The starting design is a 73-residue minibinder with three helices. It lays its first helix across the target, an Rrf2 family nitric oxide-sensitive transcriptional repressor from Verrucomicrobiae, with the second helix making contacts alongside.

Target sequence: MRLSLFSDYSLRVLMFAALKGEAFSLSEVAEAYSISRHHLVKVVNYLAKLGYLETRRGRGGGISLGMPAEEIRIGMVVRRTEDSPIIVECFDPQHNTCPINGSCRLKGALAQAVNAFYETLDRHTLSDLVAGNAGAGMKKQLLPKD

Starting design: GMKRDREDIENLMWLMYDGYREFFPGAESDGELRAEFEALKADFRQAVPDIDDDLLDSLARRYMAEYKEEAAQ

The two are predicted to dock like this:
Amino acid sequence: MRLSLFSDYSLRVLMFAALKGEAFSLSEVAEAYSISRHHLVKVVNYLAKLGYLETRRGRGGGISLGMPAEEIRIGMVVRRTEDSPIIVECFDPQHNTCPINGSCRLKGALAQAVNAFYETLDRHTLSDLVAGNAGAGMKKQLLPKD
Amino acid sequence: GMKRDREDIENLMWLMYDGYREFFPGAESDGELRAEFEALKADFRQAVPDIDDDLLDSLARRYMAEYKEEAAQ
């Protein structure tokens, strides 16, 4: 199983926003992760549409967290940033050629595994990911002093 | 595509501009500033490959004028 680049970048931007604690620019987060601005700009805009980020135009504006980090559940972020978590042919109705699709127990077991993946992630909030010594270490790496 | 609304394009362009403008200090000549905005537009086309060139050019000109006005204060 592999998360899309869009979901990966979404989680990275949200962690940066939580650690920064104040408004930042697209270039700041792009440089912190060594990711191009054009890969992150659509991520930031989409997360702002969802309310996870806030963007404010004009002088003194920028990007900031749009809701409390403790209210952002990681599994929900991944669900909302993944279009189609197809891990096997039989989850794709357009390309499924399996003759036993209607009664396949393997398909049921895989569906349960996918659900468990999201349920596990939903036990964590963005606040949990950036808390404590782990958060301090990430902040030092992403927000170094010049 | 043609499915993105104008407000969405303007939000994306503003985010790119805001990220780029921190690298504009000392760009006092029009030539230097135009080069920065050409780099910005090229990067924006990678994010939105189907962007209308006339729209992108008009937005870039608007932000270049805004930057000059702010820099003069």
């Amino acid at each position: 199983m592999r998360l899309s680049l869009f979901s990966d970048y979404s989680l990275r931007v949200l962690m940066f926003a939580a650690l920064k604690g104040e408004a930042f620019s697209l270039s700041e987060v792009a440089e912190a992760y060594s990711i191009s601005r054009h890969h992150l700009v659509k991520v930031v805009n989409y997360l702002a549409k969802l309310g996870y980020l806030e963007t404010r135009r004009g002088r003194g504006g920028g990007i900031s967290l749009g809701m409390p980090a403790e209210e952002i559940r990681i599994g929900m972020v991944v669900r909302r940033t993944e279009d189609s978590p197809i891990i096997v042919e039989c989850f794709d109705p357009q390309h499924n050629t399996c003759p036993i699709n209607g009664s396949c127990r393997l398909k049921g077991a895989l569906a349960q595994a996918v659900n468990a993946f999201y349920e596990t992630l939903d036990r964590h909030t963005l606040s949990d990911l950036v808390a404590g010594n782990a958060g301090a270490g990430m902040k030092k790496q992403l927000l170094p002093k010049d | 595509g043609m499915k993105r609304d104008r407000e969405d394009i303007e939000n994306l362009m503003w985010l790119m501009y805001d990220g780029y403008r921190e690298f504009f200090p000392g760009a006092e000549s029009d030539g230097e500033l135009r080069a920065e905005f050409e780099a910005l537009k090229a990067d924006f086309r990678q994010a939105v490959p189907d962007i209308d060139d006339d729209l992108l050019d008009s937005l870039a000109r608007r932000y270049m004028a805004e930057y000059k006005e702010e820099a003069a204060q």

The site spans the target's helical stretch from Arg37 to Lys49, a patch around its Ser27, and its strands and loop from Thr55 to Ile63. Every structure and binding change here is a computational prediction, not an experimental observation. Each trial makes substitutions in the best binder so far, called the parent.

## Trial 1: Asp8Asn

Q: In the binder's first helix, Asp8 hydrogen-bonds to target Asn45 and forms a salt bridge with target Lys49. Does Asp8Asn loosen the binder's hold?

A: Yes, the predicted hold is far weaker, with no reliable placement on the target. Asparagine is similar in size but neutral, so losing the salt bridge is the likely cause.

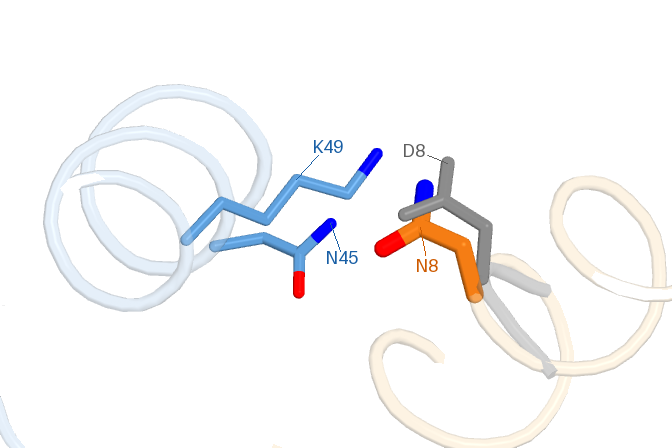
Asp8Asn overlaid on the parent's pose, with the old side chain gray, the new one orange, and target Asn45 and Lys49 blue. Each close-up shows one of several predicted models, with close polar atoms joined by dashes; the text goes by what most predictions agree on, which may be fewer bonds.

## Trial 2: Gly19His

Q: Further along that helix, Gly19 makes a backbone hydrogen bond to target Ser27. Does Gly19His leave binding intact?

A: No, it severely impairs predicted binding, and the pose becomes uncertain. Glycine probably allows a close approach that leaves no room for a ring.

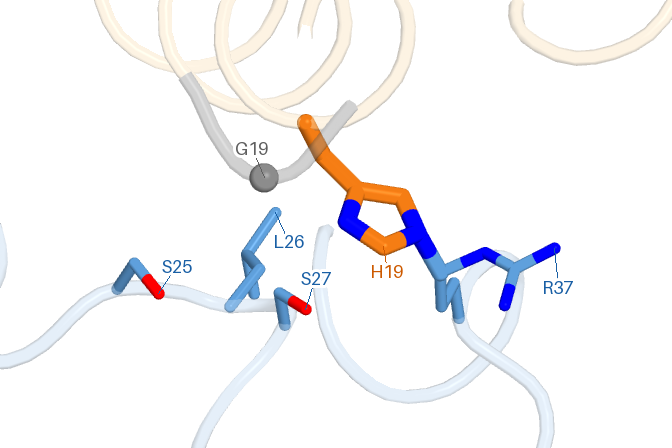
Gly19His beside target Ser25, Leu26, Ser27 and Arg37.

## Trial 3: Asp8His

Q: Asp8His again replaces the aspartate that meets target Asn45 and Lys49. Is this version a better binder than the parent?

A: No, it is predicted to be far poorer and finds no convincing fit. Histidine, like asparagine, can hydrogen-bond, which again points to the missing negative charge.

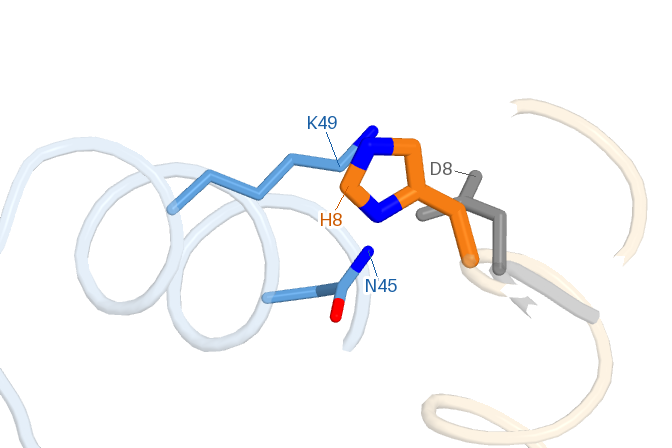
Asp8His overlaid on the parent's pose, near target Asn45 and Lys49.

## Trial 4: Leu15Glu

Q: Leu15, midway along the first helix, nestles against target Val41, Val44, Asn45 and Ile63. Should Leu15Glu go forward?

A: No, it greatly undermines modelled binding, leaving no dependable pose. Burying a charge in this largely hydrophobic patch is probably too costly.

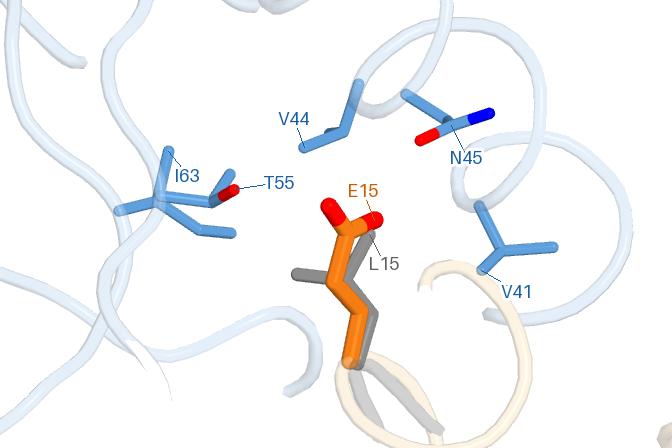
Leu15Glu overlaid on the parent's pose, among target Val41, Val44, Asn45, Thr55 and Ile63.

## Trial 5: Asp43Gln

Q: In the binder's second helix, Asp43 rests against target His38 and hydrogen-bonds to it. Does Asp43Gln reduce affinity?

A: Yes, predicted affinity falls steeply, and the binder's position is unclear. A neutral amide may be a poor replacement for an acid so near target Arg37.

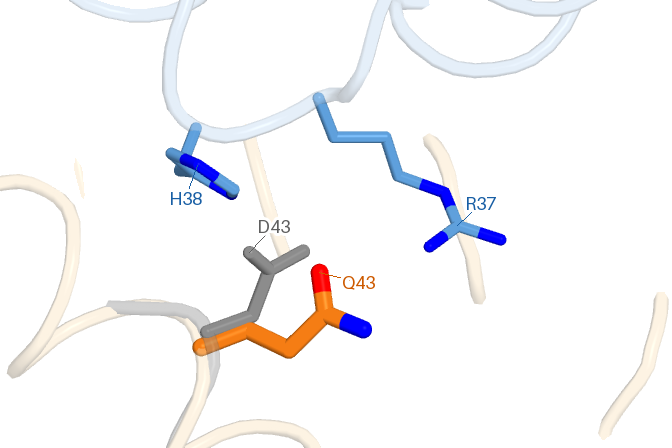
Asp43Gln overlaid on the parent's pose, beside target Arg37 and His38.

## Trial 6: Glu22Asn and Phe23Glu

Q: Late in the first helix, Glu22 hydrogen-bonds to target Ser25 and sits near the like-charged target Glu31, while Phe23 leans on target Ser27. Should Glu22Asn with Phe23Glu be avoided?

A: No, the pair boosts predicted binding and gives a new parent. Asn22 only grazes target Ser25, while Glu23 forms a salt bridge with target Arg37, although it too lies near target Glu31. The bridge may explain the gain, but neither substitution is tested alone.

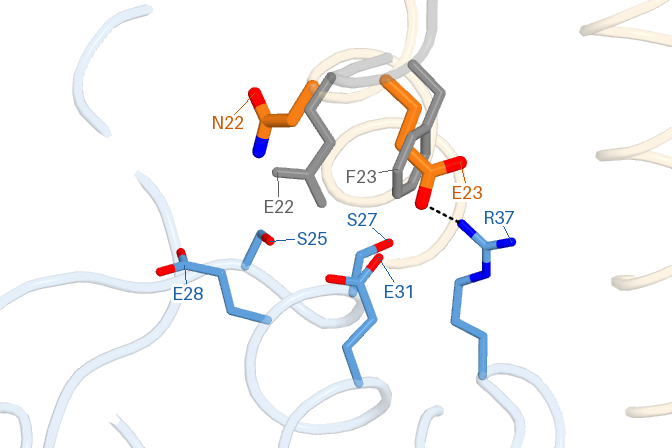
Glu22Asn and Phe23Glu with target Ser25, Ser27, Glu28, Glu31 and Arg37.

## Trial 7: Tyr20Glu

Q: Tyr20, in the first helix, lies against target Arg37. Does Tyr20Glu weaken the binder's grip?

A: Yes, the computed grip is much weaker, with no trustworthy pose. Glutamate could in principle pair with arginine, but tyrosine's broad ring seems to matter more here.

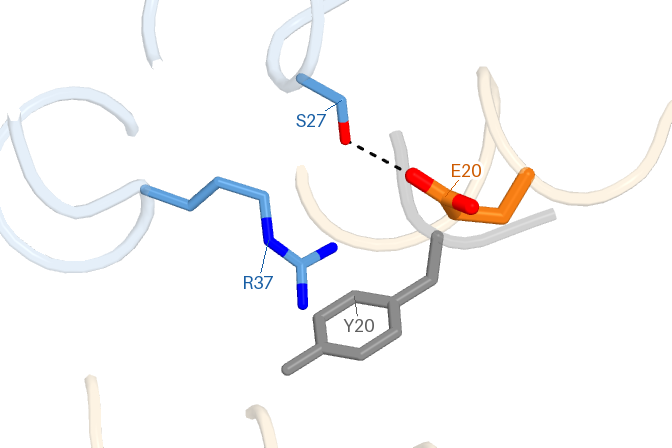
Tyr20Glu near target Ser27 and Arg37.

## Trial 8: Glu10Ile

Q: Glu10, also in the first helix, just brushes target Arg57. Does Glu10Ile preserve binding?

A: No, predicted binding suffers badly, and the binder cannot be placed with confidence. So slight a contact does not explain this, though losing an acid near a positive loop may contribute.

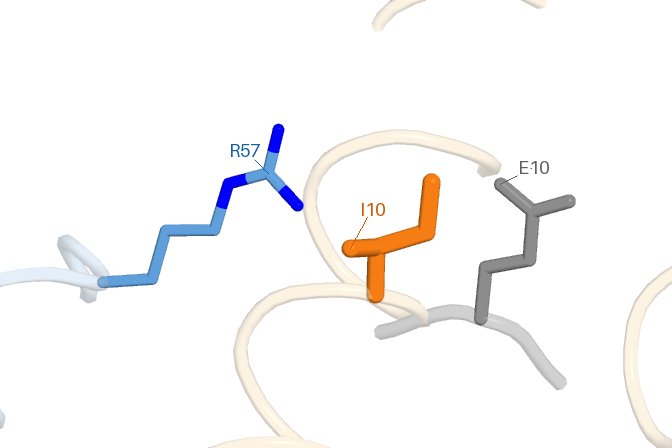
Glu10Ile beside target Arg57.

## Trial 9: Asp43Leu

Q: In the current parent, Asp43 forms a salt bridge with target Arg37 and a hydrogen bond with target His38. Does Asp43Leu make a better binder?

A: No, it makes a far poorer one in the prediction, with no settled pose. Leucine can form neither polar interaction, which probably accounts for the loss.

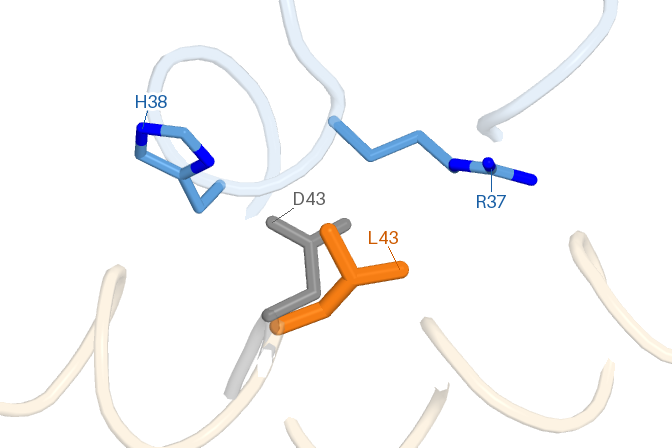
Asp43Leu overlaid on the parent's pose, near target Arg37 and His38.

## Trial 10: Leu12Met

Q: Leu12, in the first helix, sits against target Val41, Lys42 and Asn45. Does Leu12Met belong in the next round?

A: Yes, it improves computed binding and is carried forward. Met12 keeps the same partners, while binder Leu15 now reaches target Thr55 and binder Met16 reaches target Leu26. The flexible, unbranched side chain may let the helix settle more snugly.

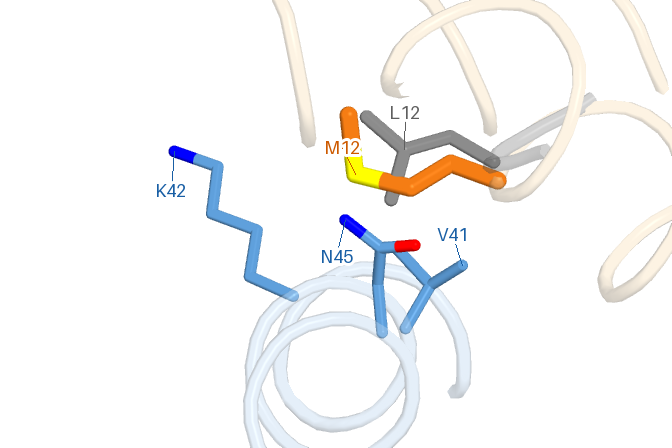
Leu12Met against target Val41, Lys42 and Asn45.

## Trial 11: Met12His and Leu15Ser

Q: Binder Met12 covers target Val41, Lys42 and Asn45, and binder Leu15 meets target Val41, Val44, Thr55 and Ile63. Do Met12His and Leu15Ser together lower affinity?

A: Yes, expected affinity drops sharply, and no clear pose emerges. Two polar replacements probably disrupt the hydrophobic center of the interface, though their effects cannot be separated.

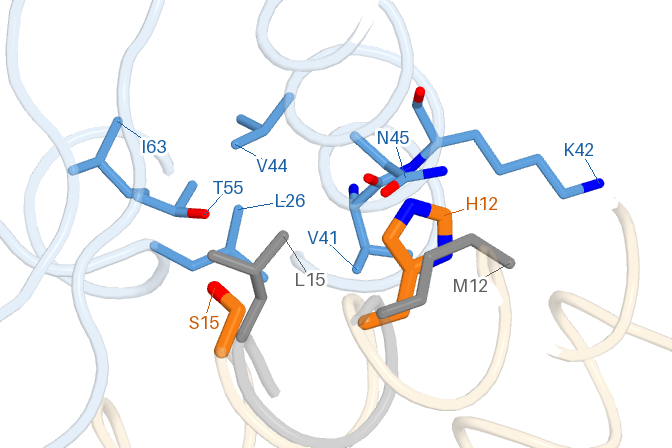
Met12His and Leu15Ser overlaid on the parent's pose, with target Leu26, Val41, Lys42, Val44, Asn45, Thr55 and Ile63.

## Trial 12: Arg21Gln and Glu70Asp

Q: Arg21, in the first helix, hydrogen-bonds to the backbone of target Gly58, and Glu70, in the third, skims target Arg59. Should Arg21Gln with Glu70Asp be avoided?

A: Yes, predicted binding drops. Neither new residue keeps a consistent target contact. Both are shorter and may fail to reach the loop, so either could be responsible.

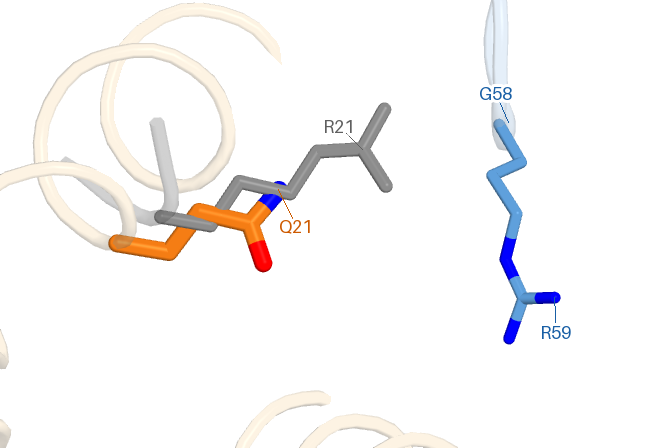
Arg21Gln near target Gly58 and Arg59.

## Trial 13: Trp14Arg

Q: Trp14, in the first helix, spreads across target Arg56, Arg57 and Gly62. Does Trp14Arg reduce the binder's hold?

A: Yes, the modelled hold is greatly reduced. Arg14 still touches target Arg57 but brings like charges together. Binder Asn11 loses its hydrogen bond to that arginine, and binder Met16 leaves target Leu26. Repulsion and the missing ring probably both contribute.

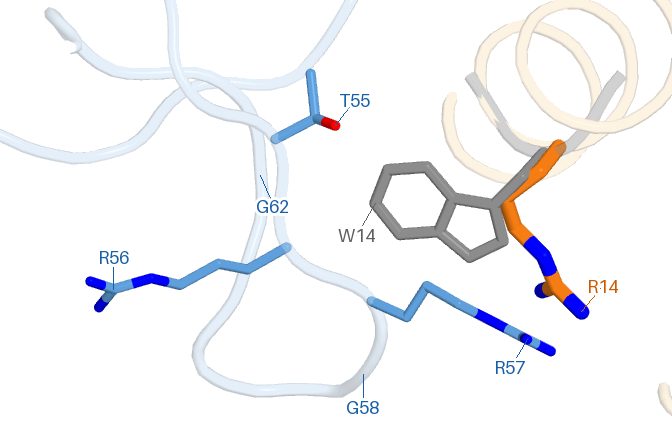
Trp14Arg with target Thr55, Arg56, Arg57, Gly58 and Gly62.

## Trial 14: Leu15Met

Q: Binder Leu15 fits against target Val41, Val44, Thr55 and Ile63. Does Leu15Met leave binding intact?

A: No, it impairs predicted binding. Met15 trades target Thr55 for Asn45. Binder Glu10 gains a salt bridge with target Arg57, and binder Trp14 reaches target Gly58 and Gly61, yet these do not compensate. The contacts offer no clear explanation, though leucine's branched shape may fit better.

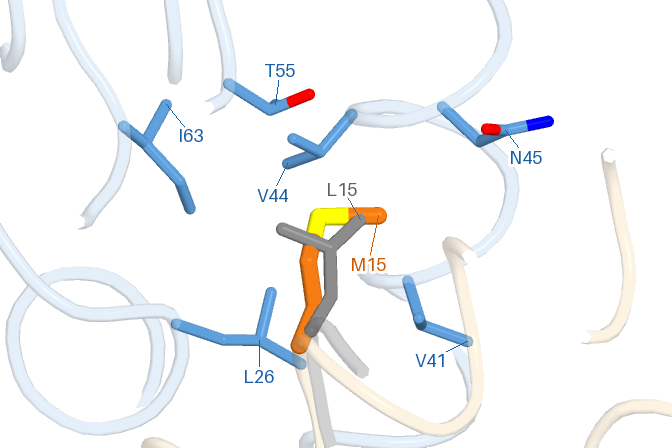
Leu15Met among target Leu26, Val41, Val44, Asn45, Thr55 and Ile63.

## Trial 15: Met12Lys

Q: Binder Met12 touches target Val41, Lys42 and Asn45. Does the Met12Lys version outperform the parent?

A: No, it is predicted to bind far more poorly. Lys12 keeps those neighbors, while binder Trp14 loses touch with target Gly62. A positive charge beside the target's valine and lysine is probably unwelcome.

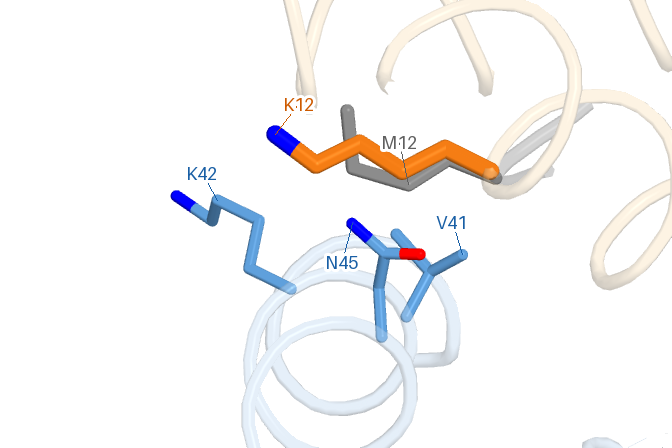
Met12Lys beside target Val41, Lys42 and Asn45.

## Trial 16: Asp43Glu

Q: Binder Asp43 pairs with target Arg37 and hydrogen-bonds to target His38. Should Asp43Glu go forward?

A: It is optional: computed binding is about the same, and the parent stays. Glu43 loses the hydrogen bond but lies against target Arg37 and keeps the salt bridge. Set beside glutamine and leucine, this suggests that charge matters more than length.

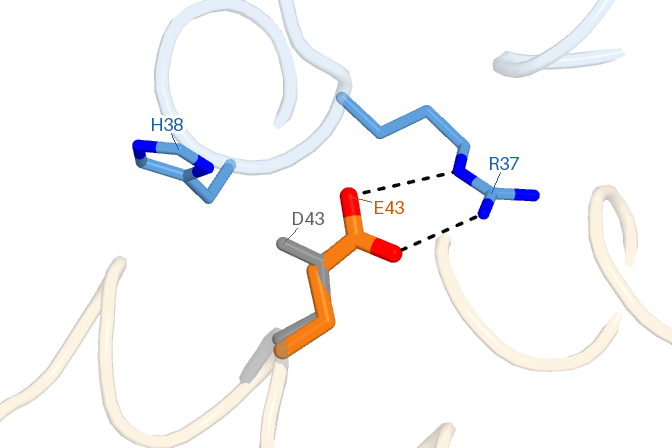
Asp43Glu with target Arg37 and His38.

## Trial 17: Pro25Asp

Q: Pro25, at the end of the first helix, has no lasting contact with the target. Does Pro25Asp reduce affinity?

A: No, predicted affinity increases, and this becomes the parent. Asp25 also makes no stable contact, but binder Met16 and Asp43 now press against target His38, and binder Gly19 switches its backbone hydrogen bond from target Ser27 to Arg37. The effect appears indirect, perhaps through a less constrained helix end or added negative charge.

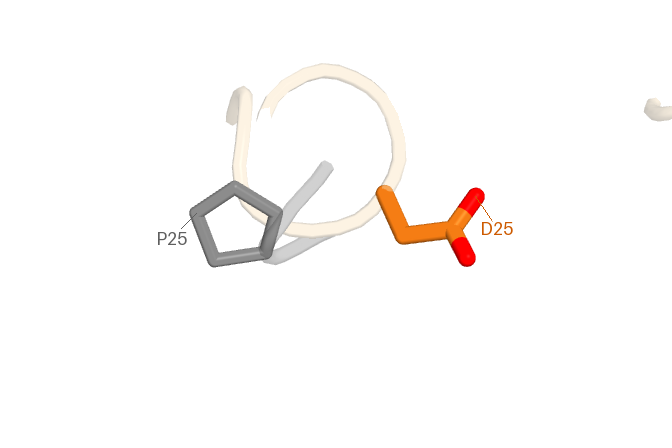
Pro25Asp, with no target residue close enough to draw.

## Trial 18: Glu23Val and Glu70Lys

Q: Binder Glu23 forms a salt bridge with target Arg37, and binder Glu70 lightly touches target Arg59. Should Glu23Val with Glu70Lys be avoided?

A: Yes, modelled binding drops heavily. Val23 hardly reaches target Arg37, and Lys70 has no regular partner. Binder Gly19 returns to target Ser27, while binder Trp14 and Met16 lose target Gly62 and His38, respectively. The broken salt bridge is a plausible cause, but the charge reversal may also contribute.

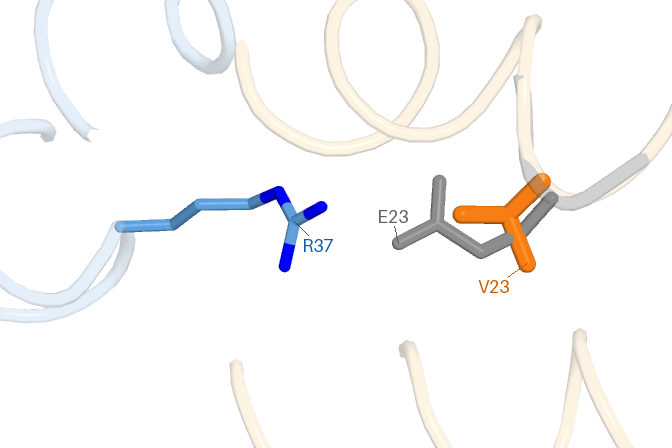
Glu23Val beside target Arg37.

## Trial 19: Glu10Asp and Gln46Glu

Q: Binder Glu10 grazes target Arg57, and Gln46, in the second helix, rests on target His38. Do Glu10Asp and Gln46Glu loosen the hold?

A: No, the predicted hold is essentially unchanged, so the parent stays. Both new residues keep the old contacts, and binder Asp8 gains a hydrogen bond to target Asn45. Retaining charge at position 10 and shape at 46 may explain the tolerance.

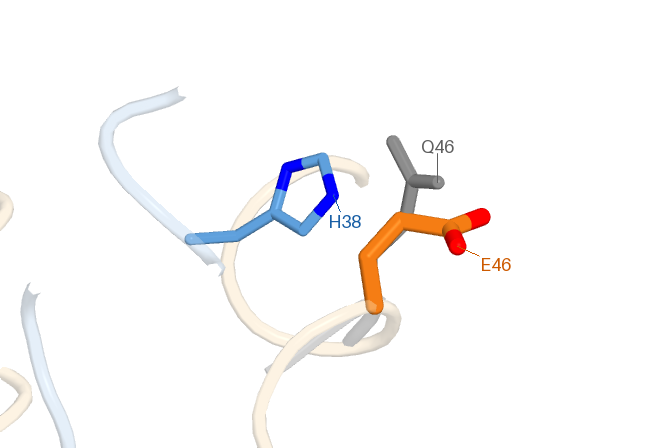
Gln46Glu against target His38.

## The resulting design

The best design carries Leu12Met, Glu22Asn, Phe23Glu and Pro25Asp. It is predicted to bind far better than the start, with a confidently modelled interface.

Final sequence: GMKRDREDIENMMWLMYDGYRNEFDGAESDGELRAEFEALKADFRQAVPDIDDDLLDSLARRYMAEYKEEAAQ

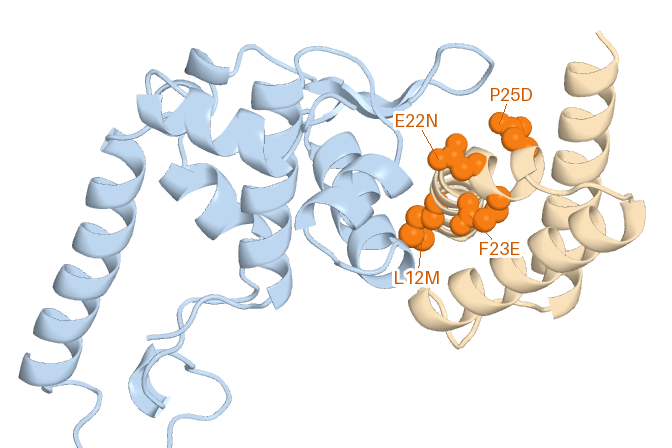
The final complex, with the target pale blue, the binder pale orange, and side chains that differ from the start as orange spheres.

## What this target wants

The predictions favor a hydrophobic center on the binder's first helix, with Met12, Leu15 and Met16 gathered around target Val41. Shape matters: methionine beats leucine at position 12, and the reverse holds at 15. They also favor binder Trp14 against target Arg56 and Arg57, binder Tyr20 against target Arg37, and glycine at position 19.

Around that center, the predictions favor acids on the binder: Asp8 facing target Lys49, Glu23 and either aspartate or glutamate at 43 facing target Arg37, and probably an acid at 10. Aspartate is also preferred to proline at 25, apparently indirectly. They argue against removing those acids, placing positive charge at 12 or 14, crowding position 19, or putting glutamate at 15 or 20, where packing seems to count for more than charge.